Q: The surface this nanobody covers is a patchwork of strands, loops and helices on a DUF5606 domain-containing protein from Chitinophagaceae.

The target sequence is: MEYSKLISVTGIAGLFELVGSKTDGAIVRSLDDKSTKFVSSRVHNFSHLESIEVYTVRENVNLVEVFQAMDKSKAALPSDKDDKAVKAYFQKVYPDMDFDRVYASDMKKMVKWFNILKANQVELKLNEEPPAEA

The starting nanobody is: EVQLVESGGGLVQAGGSLRLFCAASGFTVRRKQMAWLRQAPGKRREWVALILGNGITFYADSVKDRFTISRDNAKNTVSLQMNSLKPEDTAIYFCARGIWEDRYLWGQGTQVTVSS

Predicted starting complex, target first:
């Protein structure tokens, strides 16, 4: 499954494959239960996972780099419900992360998404984007 | 260092067209989630158009079929073509770059005024 096809949806937990788009929303497939549904852009914001960045003490990095560091690490994943545990985990795994601007809720979401990505055998790499057509 | 600079705003008659440009510096627009928002006097900033990192676009109902967002990686710009303009489209238009989900970096804005 390609990382470049994945989105997150505000207000709906999990990750989704973008199956189709319309001017008023998207047709998505859940990576958790494989169900297909329509999601309205009037109610929800969409985030293309490949576009998401993480604040660091230097320049922002692409989220995929954080997932790659998590994948290479031998550290046990923390509970995604424990603020202190997730912070300690990322302090070990990605110490350059800017913990003043990356909230506990963001770090918990990274852990939840990483588990989903691993369960679906998603390749953790960026794809080359073709030129946009209007 | 990292900047978004909007241009192309101005005064136009109802039914006319304008093209807004957003020049990015300090980063490349390639693969970024980019958006246009607008704010009319006394109103909340509202979402107008969104282009995902993979080029898929979404529009607010009020502008669909009239506005087109596009990306030019070679010029490192994002643009908004605005056709069939209405007085209701009068606003300051902001370019934005997505960072983490709903968190965006904003430009300074460009004024668009549509006279009746």
């Amino acid at each position: 499954m390609e990382y470049s096809k994945l989105i997150s949806v505000t207000g709906i937990a999990g990750l989704f494959e973008l199956v189709g788009s319309k001017t008023d929303g998207a047709i998505v497939r859940s990576l958790d239960d494989k169900s297909t549904k329509f999601v309205s852009s009037r109610v929800h914001n969409f985030s293309h996972l490949e576009s998401i960045e993480v604040y660091t003490v230097r320049e922002n990095v692409n989220l995929v780099e954080v997932f790659q560091a998590m994948d290479k690490s031998k550290a046990a994943l923390p509970s995604d419900k424990d603020d202190k545990a997730v912070k300690a985990y990322f302090q070990k795994v990605y110490p350059d992360m800017d913990f003043d601007r990356v909230y506990a809720s963001d770090m918990k979401k990274m852990v939840k998404w990483f588990n989903i990505l691993k369960a679906n055998q998603v390749e953790l790499k960026l794809n080359e984007e073709p030129p946009a057509e209007a | 260092e990292v900047q978004l600079v909007e241009s192309g705003g101005g005064l136009v008659q109802a039914g006319g067209s304008l093209r807004l440009f957003c020049a990015a510096s300090g980063f490349t627009v390639r693969r970024k989630q980019m958006a246009w928002l607008r704010q009319a006097p006394g109103k909340r900033r509202e979402w107008v158009a969104l282009i995902l990192g993979n080029g898929i676009t979404f529009y607010a109902d009020s502008v669909k079929d009239r506005f087109t967002i596009s990306r030019d990686n070679a010029k490192n710009t994002v643009s908004l073509q605005m056709n069939s303009l209405k007085p209701e489209d009068t606003a300051i238009y902001f370019c934005a770059r997505g960072i983490w989900e709903d968190r965006y970096l904003w430009g300074q804005g460009t004024q668009v005024t549509v006279s009746s």

How does it sit?

A: All three CDRs and some framework touch the target, with CDR3 reaching the helices. Structures and outcomes here are model predictions, with no binding measurements behind them. Numbering is sequential along each chain, with no antibody scheme. Mutations are always in the binder, and each step is compared with the reference, the best design so far.

Q: Which way does affinity move with Arg103→Tyr in CDR3?

A: Sharply downward, by prediction. The arginine forms a salt bridge with target Asp106, lies against target Tyr103 and hydrogen-bonds to the backbone of target Arg101. With tyrosine, no reliable binding pose emerges. Perhaps a rigid ring cannot fit where a flexible chain does.

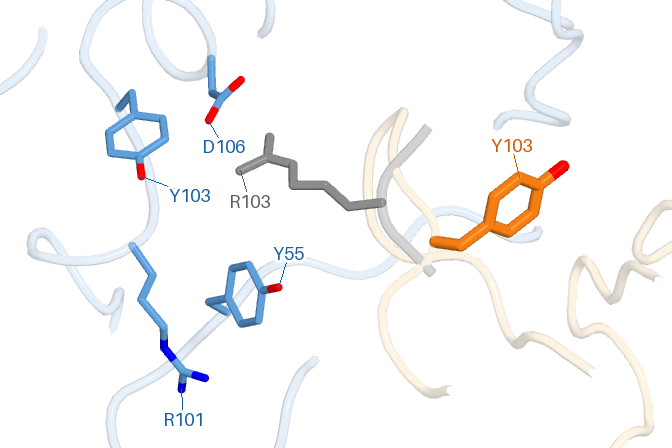
Arg103→Tyr near target Arg101, Tyr103 and Asp106, with the old side chain gray, the new one orange and target residues blue. These views use one predicted model apiece and draw its polar contacts as dashes; the text follows the consensus of the predictions, so the two can differ.

Q: Is Gly98→Leu, also in CDR3, an improvement or a regression?

A: A predicted improvement, and it becomes the reference. Glycine makes no lasting contact, whereas leucine rests against target Ser47 and Ser51. Binder Gln33 and Asn54 gain hydrogen bonds, while Lys32 loses its salt bridge to target Glu53. The benefit may come from this resettling as much as from leucine's own packing.

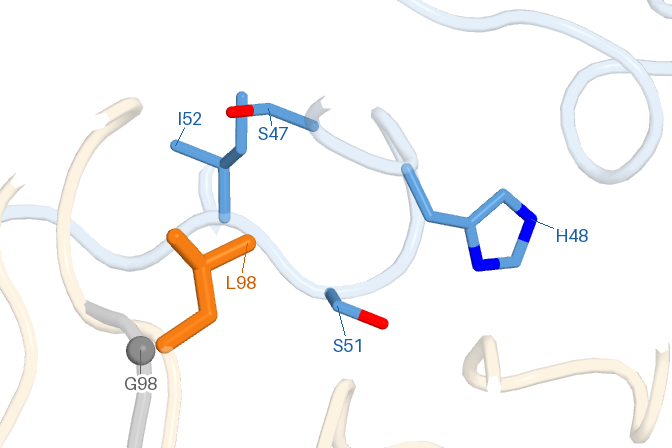
Gly98→Leu beside target Ser47, His48, Ser51 and Ile52.

Q: Would Gln33→Tyr in CDR1 outcompete the reference?

A: No, it is expected to lose badly. Gln33 hydrogen-bonds to the backbone of target Phe46 and His48, and its own backbone bonds to target Ser51. The tyrosine variant has no convincing pose, plausibly because a bulky ring cannot replace an amide fitted against the target's main chain.

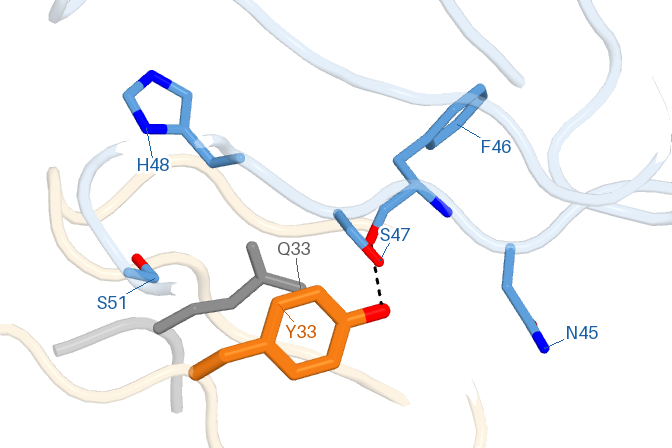
Gln33→Tyr with target Phe46, Ser47, His48 and Ser51.

Q: Would Phe58→Met/Trp100→Ile/Glu101→Asp raise or lower binding?

A: Lower it, the prediction says. In CDR2, Phe58 covers target Ser21, Ala26 and Phe46, while methionine reaches only Phe46. In CDR3, Trp100 sits among target Ile52, Leu63, Asp106, Met110 and Trp113, while isoleucine keeps only Ile52 and Asp106. Asp101 retains the salt bridge to target Lys109. Thinner packing is a likely cause, but no single mutation can be blamed.

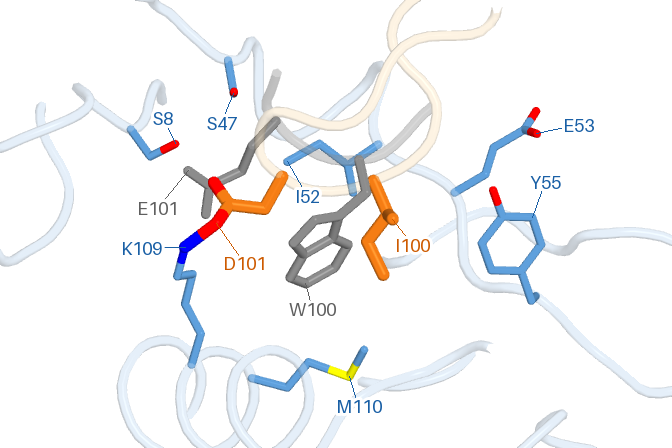
The Trp100→Ile/Glu101→Asp pair near target Ile52, Lys109 and Met110.

Q: Would Asp102→Thr in CDR3 be a step backward?

A: More like standing still, as modelled. Aspartate touches target Thr10 and hydrogen-bonds to target Asn45, and threonine only grazes them. That bond seems to add little, and the reference stays.

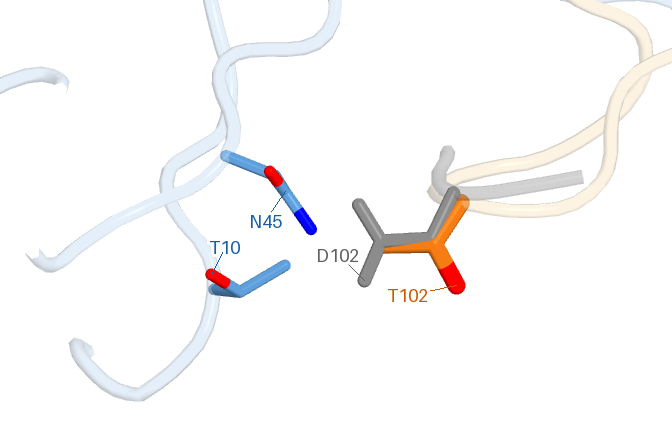
Asp102→Thr beside target Thr10 and Asn45.

Q: Where does Arg103→Lys take the affinity?

A: Nowhere; predicted affinity stays put. Lysine keeps the positive charge but holds neither the salt bridge to target Asp106 nor any other stable contact. The bridge therefore looks dispensable, which suggests that tyrosine's trouble is its shape or lack of charge.

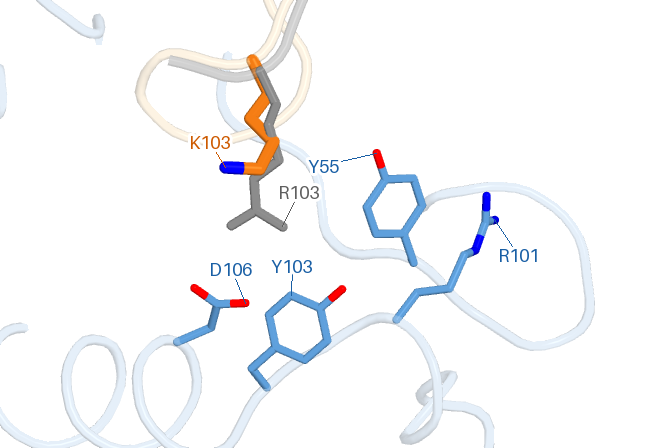
Arg103→Lys near target Arg101, Tyr103 and Asp106.

Q: Is Phe58→Asn an improvement or a regression?

A: A predicted regression. The ring's packing on target Ser21, Ala26 and Phe46 gives way to a hydrogen bond with target Ser41. A small polar group apparently cannot make up for covering that largely nonpolar patch.

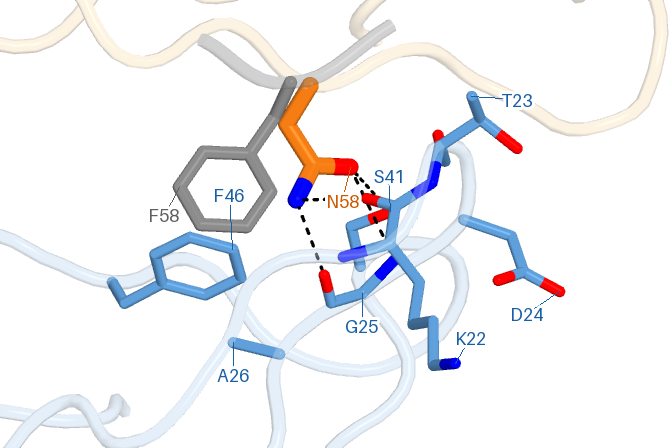
Phe58→Asn among target Ala26, Ser41 and Phe46.

Q: Would Tyr104→Phe in CDR3 beat the reference?

A: No, it is predicted to lose. Tyrosine only brushes target Phe46, and phenylalanine has no regular partner, while binder Lys32 regains its salt bridge to target Glu53. These contacts don't explain the loss.

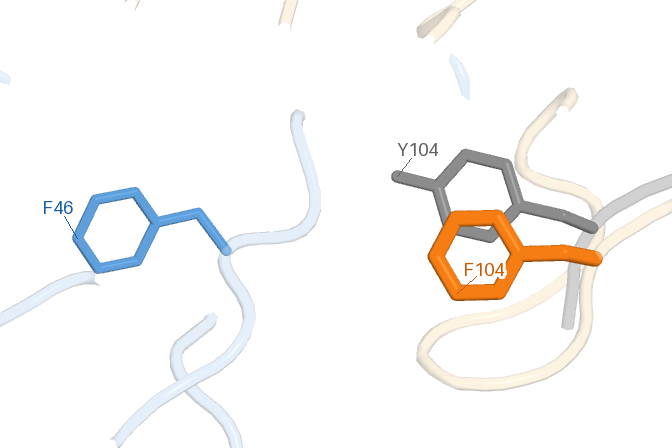
Tyr104→Phe next to target Phe46.

Q: Should Gln33→Asp/Leu52→His/Gly53→Tyr raise or lower binding?

A: Lower it greatly, by prediction. All three original residues meet target His48: Gln33 bonds to its backbone, and in CDR2, Leu52 leans on it and the backbone of Gly53 hydrogen-bonds to it. The variant finds no dependable pose. Aspartate lacks glutamine's hydrogen-bond donor and tyrosine adds much bulk, but their effects cannot be separated from histidine's.

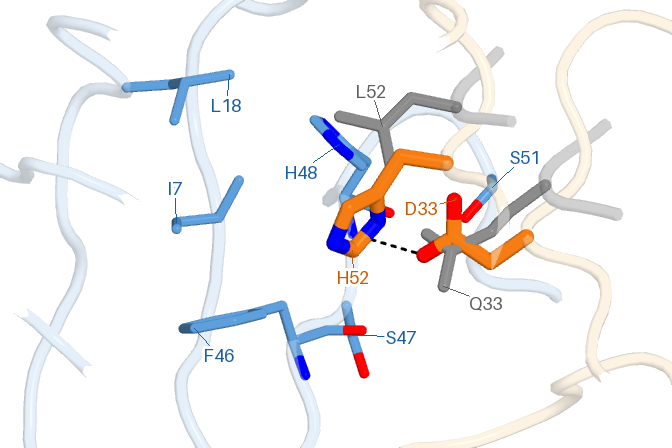
The Gln33→Asp/Leu52→His pair near target Ile7, Phe46 and His48.

Q: Does Arg30→Ser in CDR1 set the binder back?

A: No, computed binding holds level. Arginine forms a salt bridge with target Glu129, whereas serine merely skims target Glu129 and Pro130. A charge pair on the target's tail is probably exposed to water and worth little.

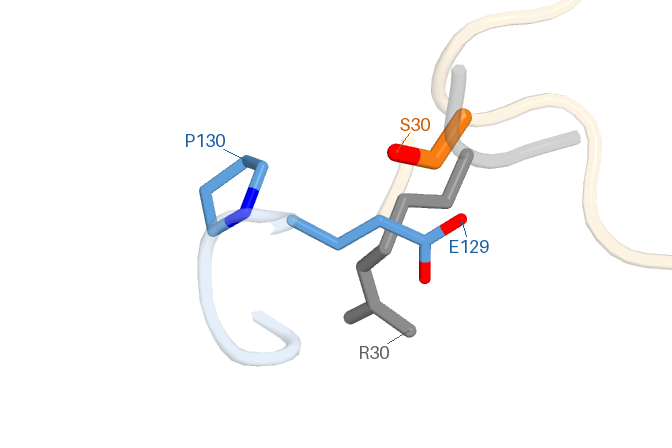
Arg30→Ser beside target Glu129 and Pro130.

Q: Which direction does affinity go with Trp100→Phe?

A: Upward, by prediction, making this the new reference. Phenylalanine keeps the packing on target Ile52, Asp106, Met110 and Trp113, giving up target Leu63 and the hydrogen bond to Asp106. Binder Lys32, Gly53 and Arg103 gain contacts, while Lys64 leaves target Thr23. The smaller ring may fill this hydrophobic pocket while letting the loops settle closer.

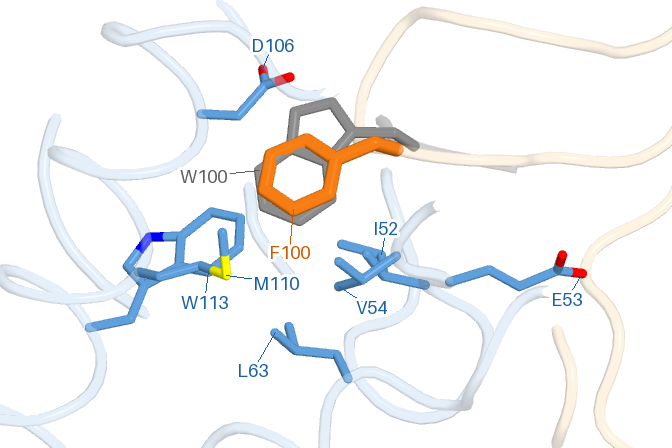
Trp100→Phe among target Ile52, Leu63, Asp106, Met110 and Trp113.

Q: Is Glu101→Asn an improvement or a regression?

A: A regression, as modelled. Glutamate pairs with target Lys109, lies against target Trp113 and hydrogen-bonds to target Ser8. Asparagine keeps only the backbone bond to target Ser47, and binder Ile99 loses its backbone bond to target Glu53. In this setting, the shorter, neutral side chain seems to give up useful contacts with nothing to offset them.

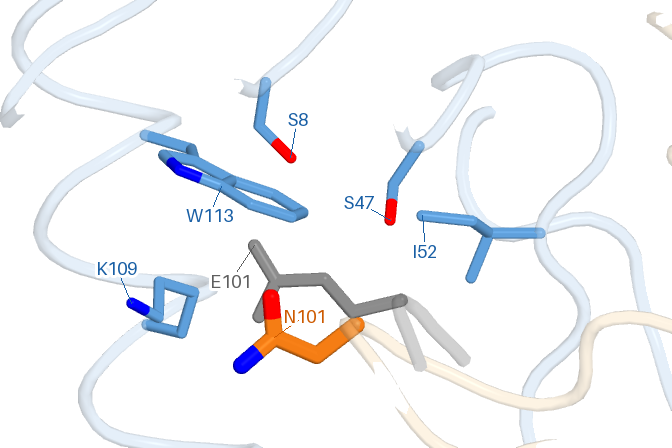
Glu101→Asn near target Ser8, Ser47, Lys109 and Trp113.

Q: Would Phe100→Ile outcompete the reference?

A: No, it is expected to lose. Isoleucine touches only target Asp106, leaving target Ile52, Met110 and Trp113 behind. Being hydrophobic is apparently not enough, since the pocket seems to need the reach and flat face of a ring.

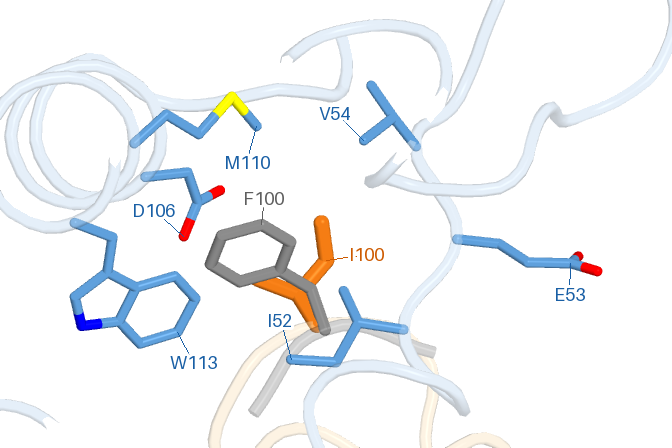
Phe100→Ile with target Ile52, Asp106, Met110 and Trp113.

Q: Would Arg30→Ser/Leu52→Phe/Glu101→Asn raise or lower binding?

A: Neither; predicted binding is about unchanged, so the reference stays. Ser30 drops the salt bridge to target Glu129, and Asn101 hardly reaches target Lys109. But where Leu52 touches only target His48, Phe52 also covers target Ile7 and Phe46. That wider packing may offset the cost of Asn101, although Phe52 is not tested alone.

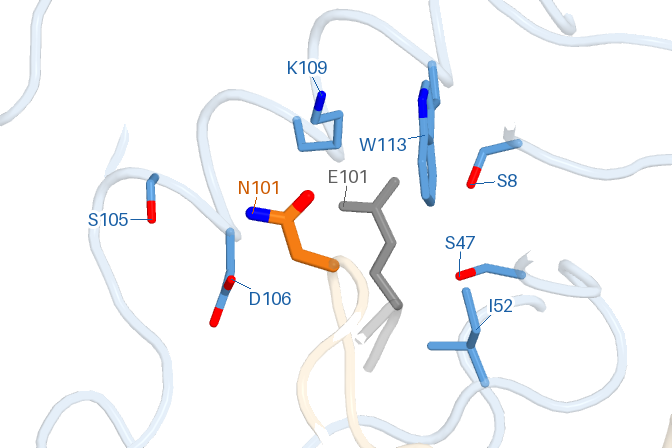
Glu101→Asn, one of this step's mutations, near target Ser47, Lys109 and Trp113.

Q: Would reverting with Leu98→Gly be a step backward?

A: No, more like standing still in the prediction. Leucine's contact with target Ser47 disappears, and glycine just grazes target Glu53. Leucine helps alongside Trp100 but seems optional alongside Phe100, so its value appears to depend on its neighbours. The reference keeps it.

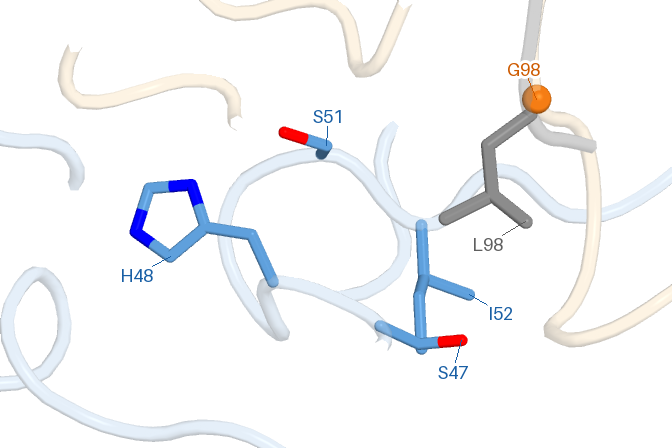
Leu98→Gly beside target Ser47, His48, Ser51 and Ile52.

Q: Which way does Asn54→Arg in CDR2 move the affinity?

A: It is predicted to stay put. Asparagine rests on target His48, while arginine forms a salt bridge with target Glu50 and bonds to the backbone of target Asn127 and Glu128. Meanwhile, binder Arg31 switches from target Glu50 to Glu129. This looks like an exchange of partners with no net gain.

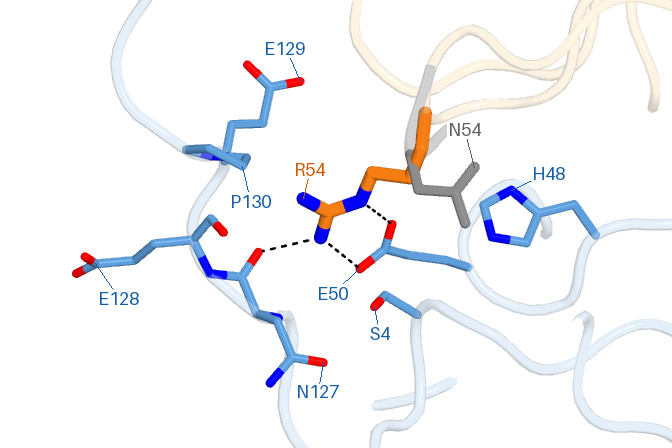
Asn54→Arg near target His48, Glu50, Asn127 and Glu128.

Q: Is Val29→Ile/Leu52→Phe/Glu101→Asn an improvement or a regression?

A: A predicted improvement, and it becomes the reference. Position 29 in CDR1 has no persistent target contact with either residue. Phe52 again spreads across target Ile7, Phe46 and His48. Asn101 loses the salt bridge to target Lys109 but keeps its packing on target Trp113 and its backbone bond to target Ser47. Binder Tyr59 gains a backbone bond to target Ser41, while Gly53 and Asn54 let go of target His48.

Since Asn101 alone is unfavorable, the gain presumably involves Phe52, Ile29 or the combination. Ile29 could act by shaping its loop, but neither it nor Phe52 is isolated.

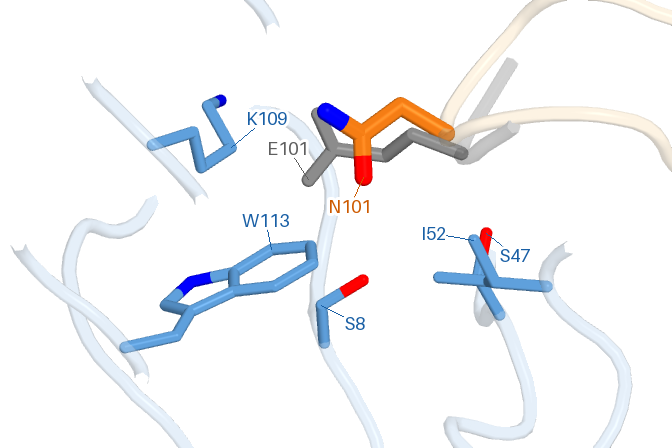
Glu101→Asn, one of this step's mutations, with target Ser8, Ser47, Lys109 and Trp113.

Q: Which design comes out best overall?

A: That one, carrying Val29→Ile/Leu52→Phe/Gly98→Leu/Trp100→Phe/Glu101→Asn. It is predicted to bind far better than the starting nanobody, with a confidently modelled interface.

Its sequence is: EVQLVESGGGLVQAGGSLRLFCAASGFTIRRKQMAWLRQAPGKRREWVALIFGNGITFYADSVKDRFTISRDNAKNTVSLQMNSLKPEDTAIYFCARLIFNDRYLWGQGTQVTVSS

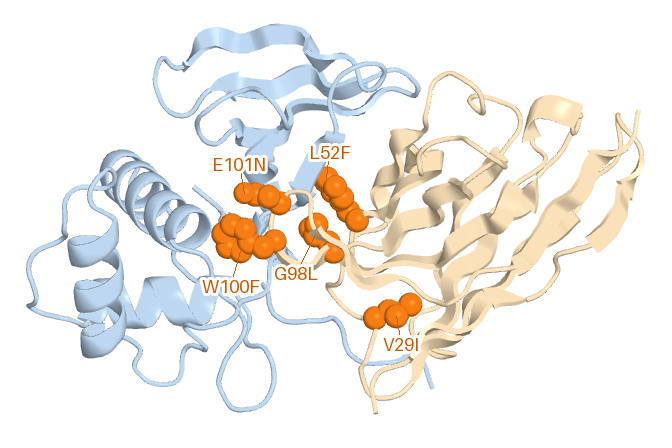
The whole final complex, with the target pale blue, the binder pale orange and side chains that differ from the start as orange spheres.

Q: What does this target want from a binder?

A: The predictions favor aromatic packing around a precise polar anchor. Binder position 100 needs a ring for the pocket formed by target Ile52, Met110 and Trp113, with phenylalanine ahead of tryptophan and isoleucine. Binder Phe58 suits the patch around target Ala26 and Phe46, and Phe52 looks useful over target Ile7, Phe46 and His48, though only combinations support it. The anchor is binder Gln33, whose amide meets the backbone of target Phe46 and His48.

Several charge pairs and polar contacts seem to matter less, as binder positions 30, 54 and 102 tolerate the substitutions tried and 103 accepts lysine. Leu98 helps in one setting and is neutral in another. Binder position 101 prefers glutamate, facing target Lys109, unless other mutations compensate.

The predictions argue against tyrosine at binder position 33 or 103, asparagine at 58, isoleucine at 100 and changing 33, 52 and 53 together to aspartate, histidine and tyrosine. They also favor keeping the hydroxyl of binder Tyr104, even though that residue scarcely meets the target.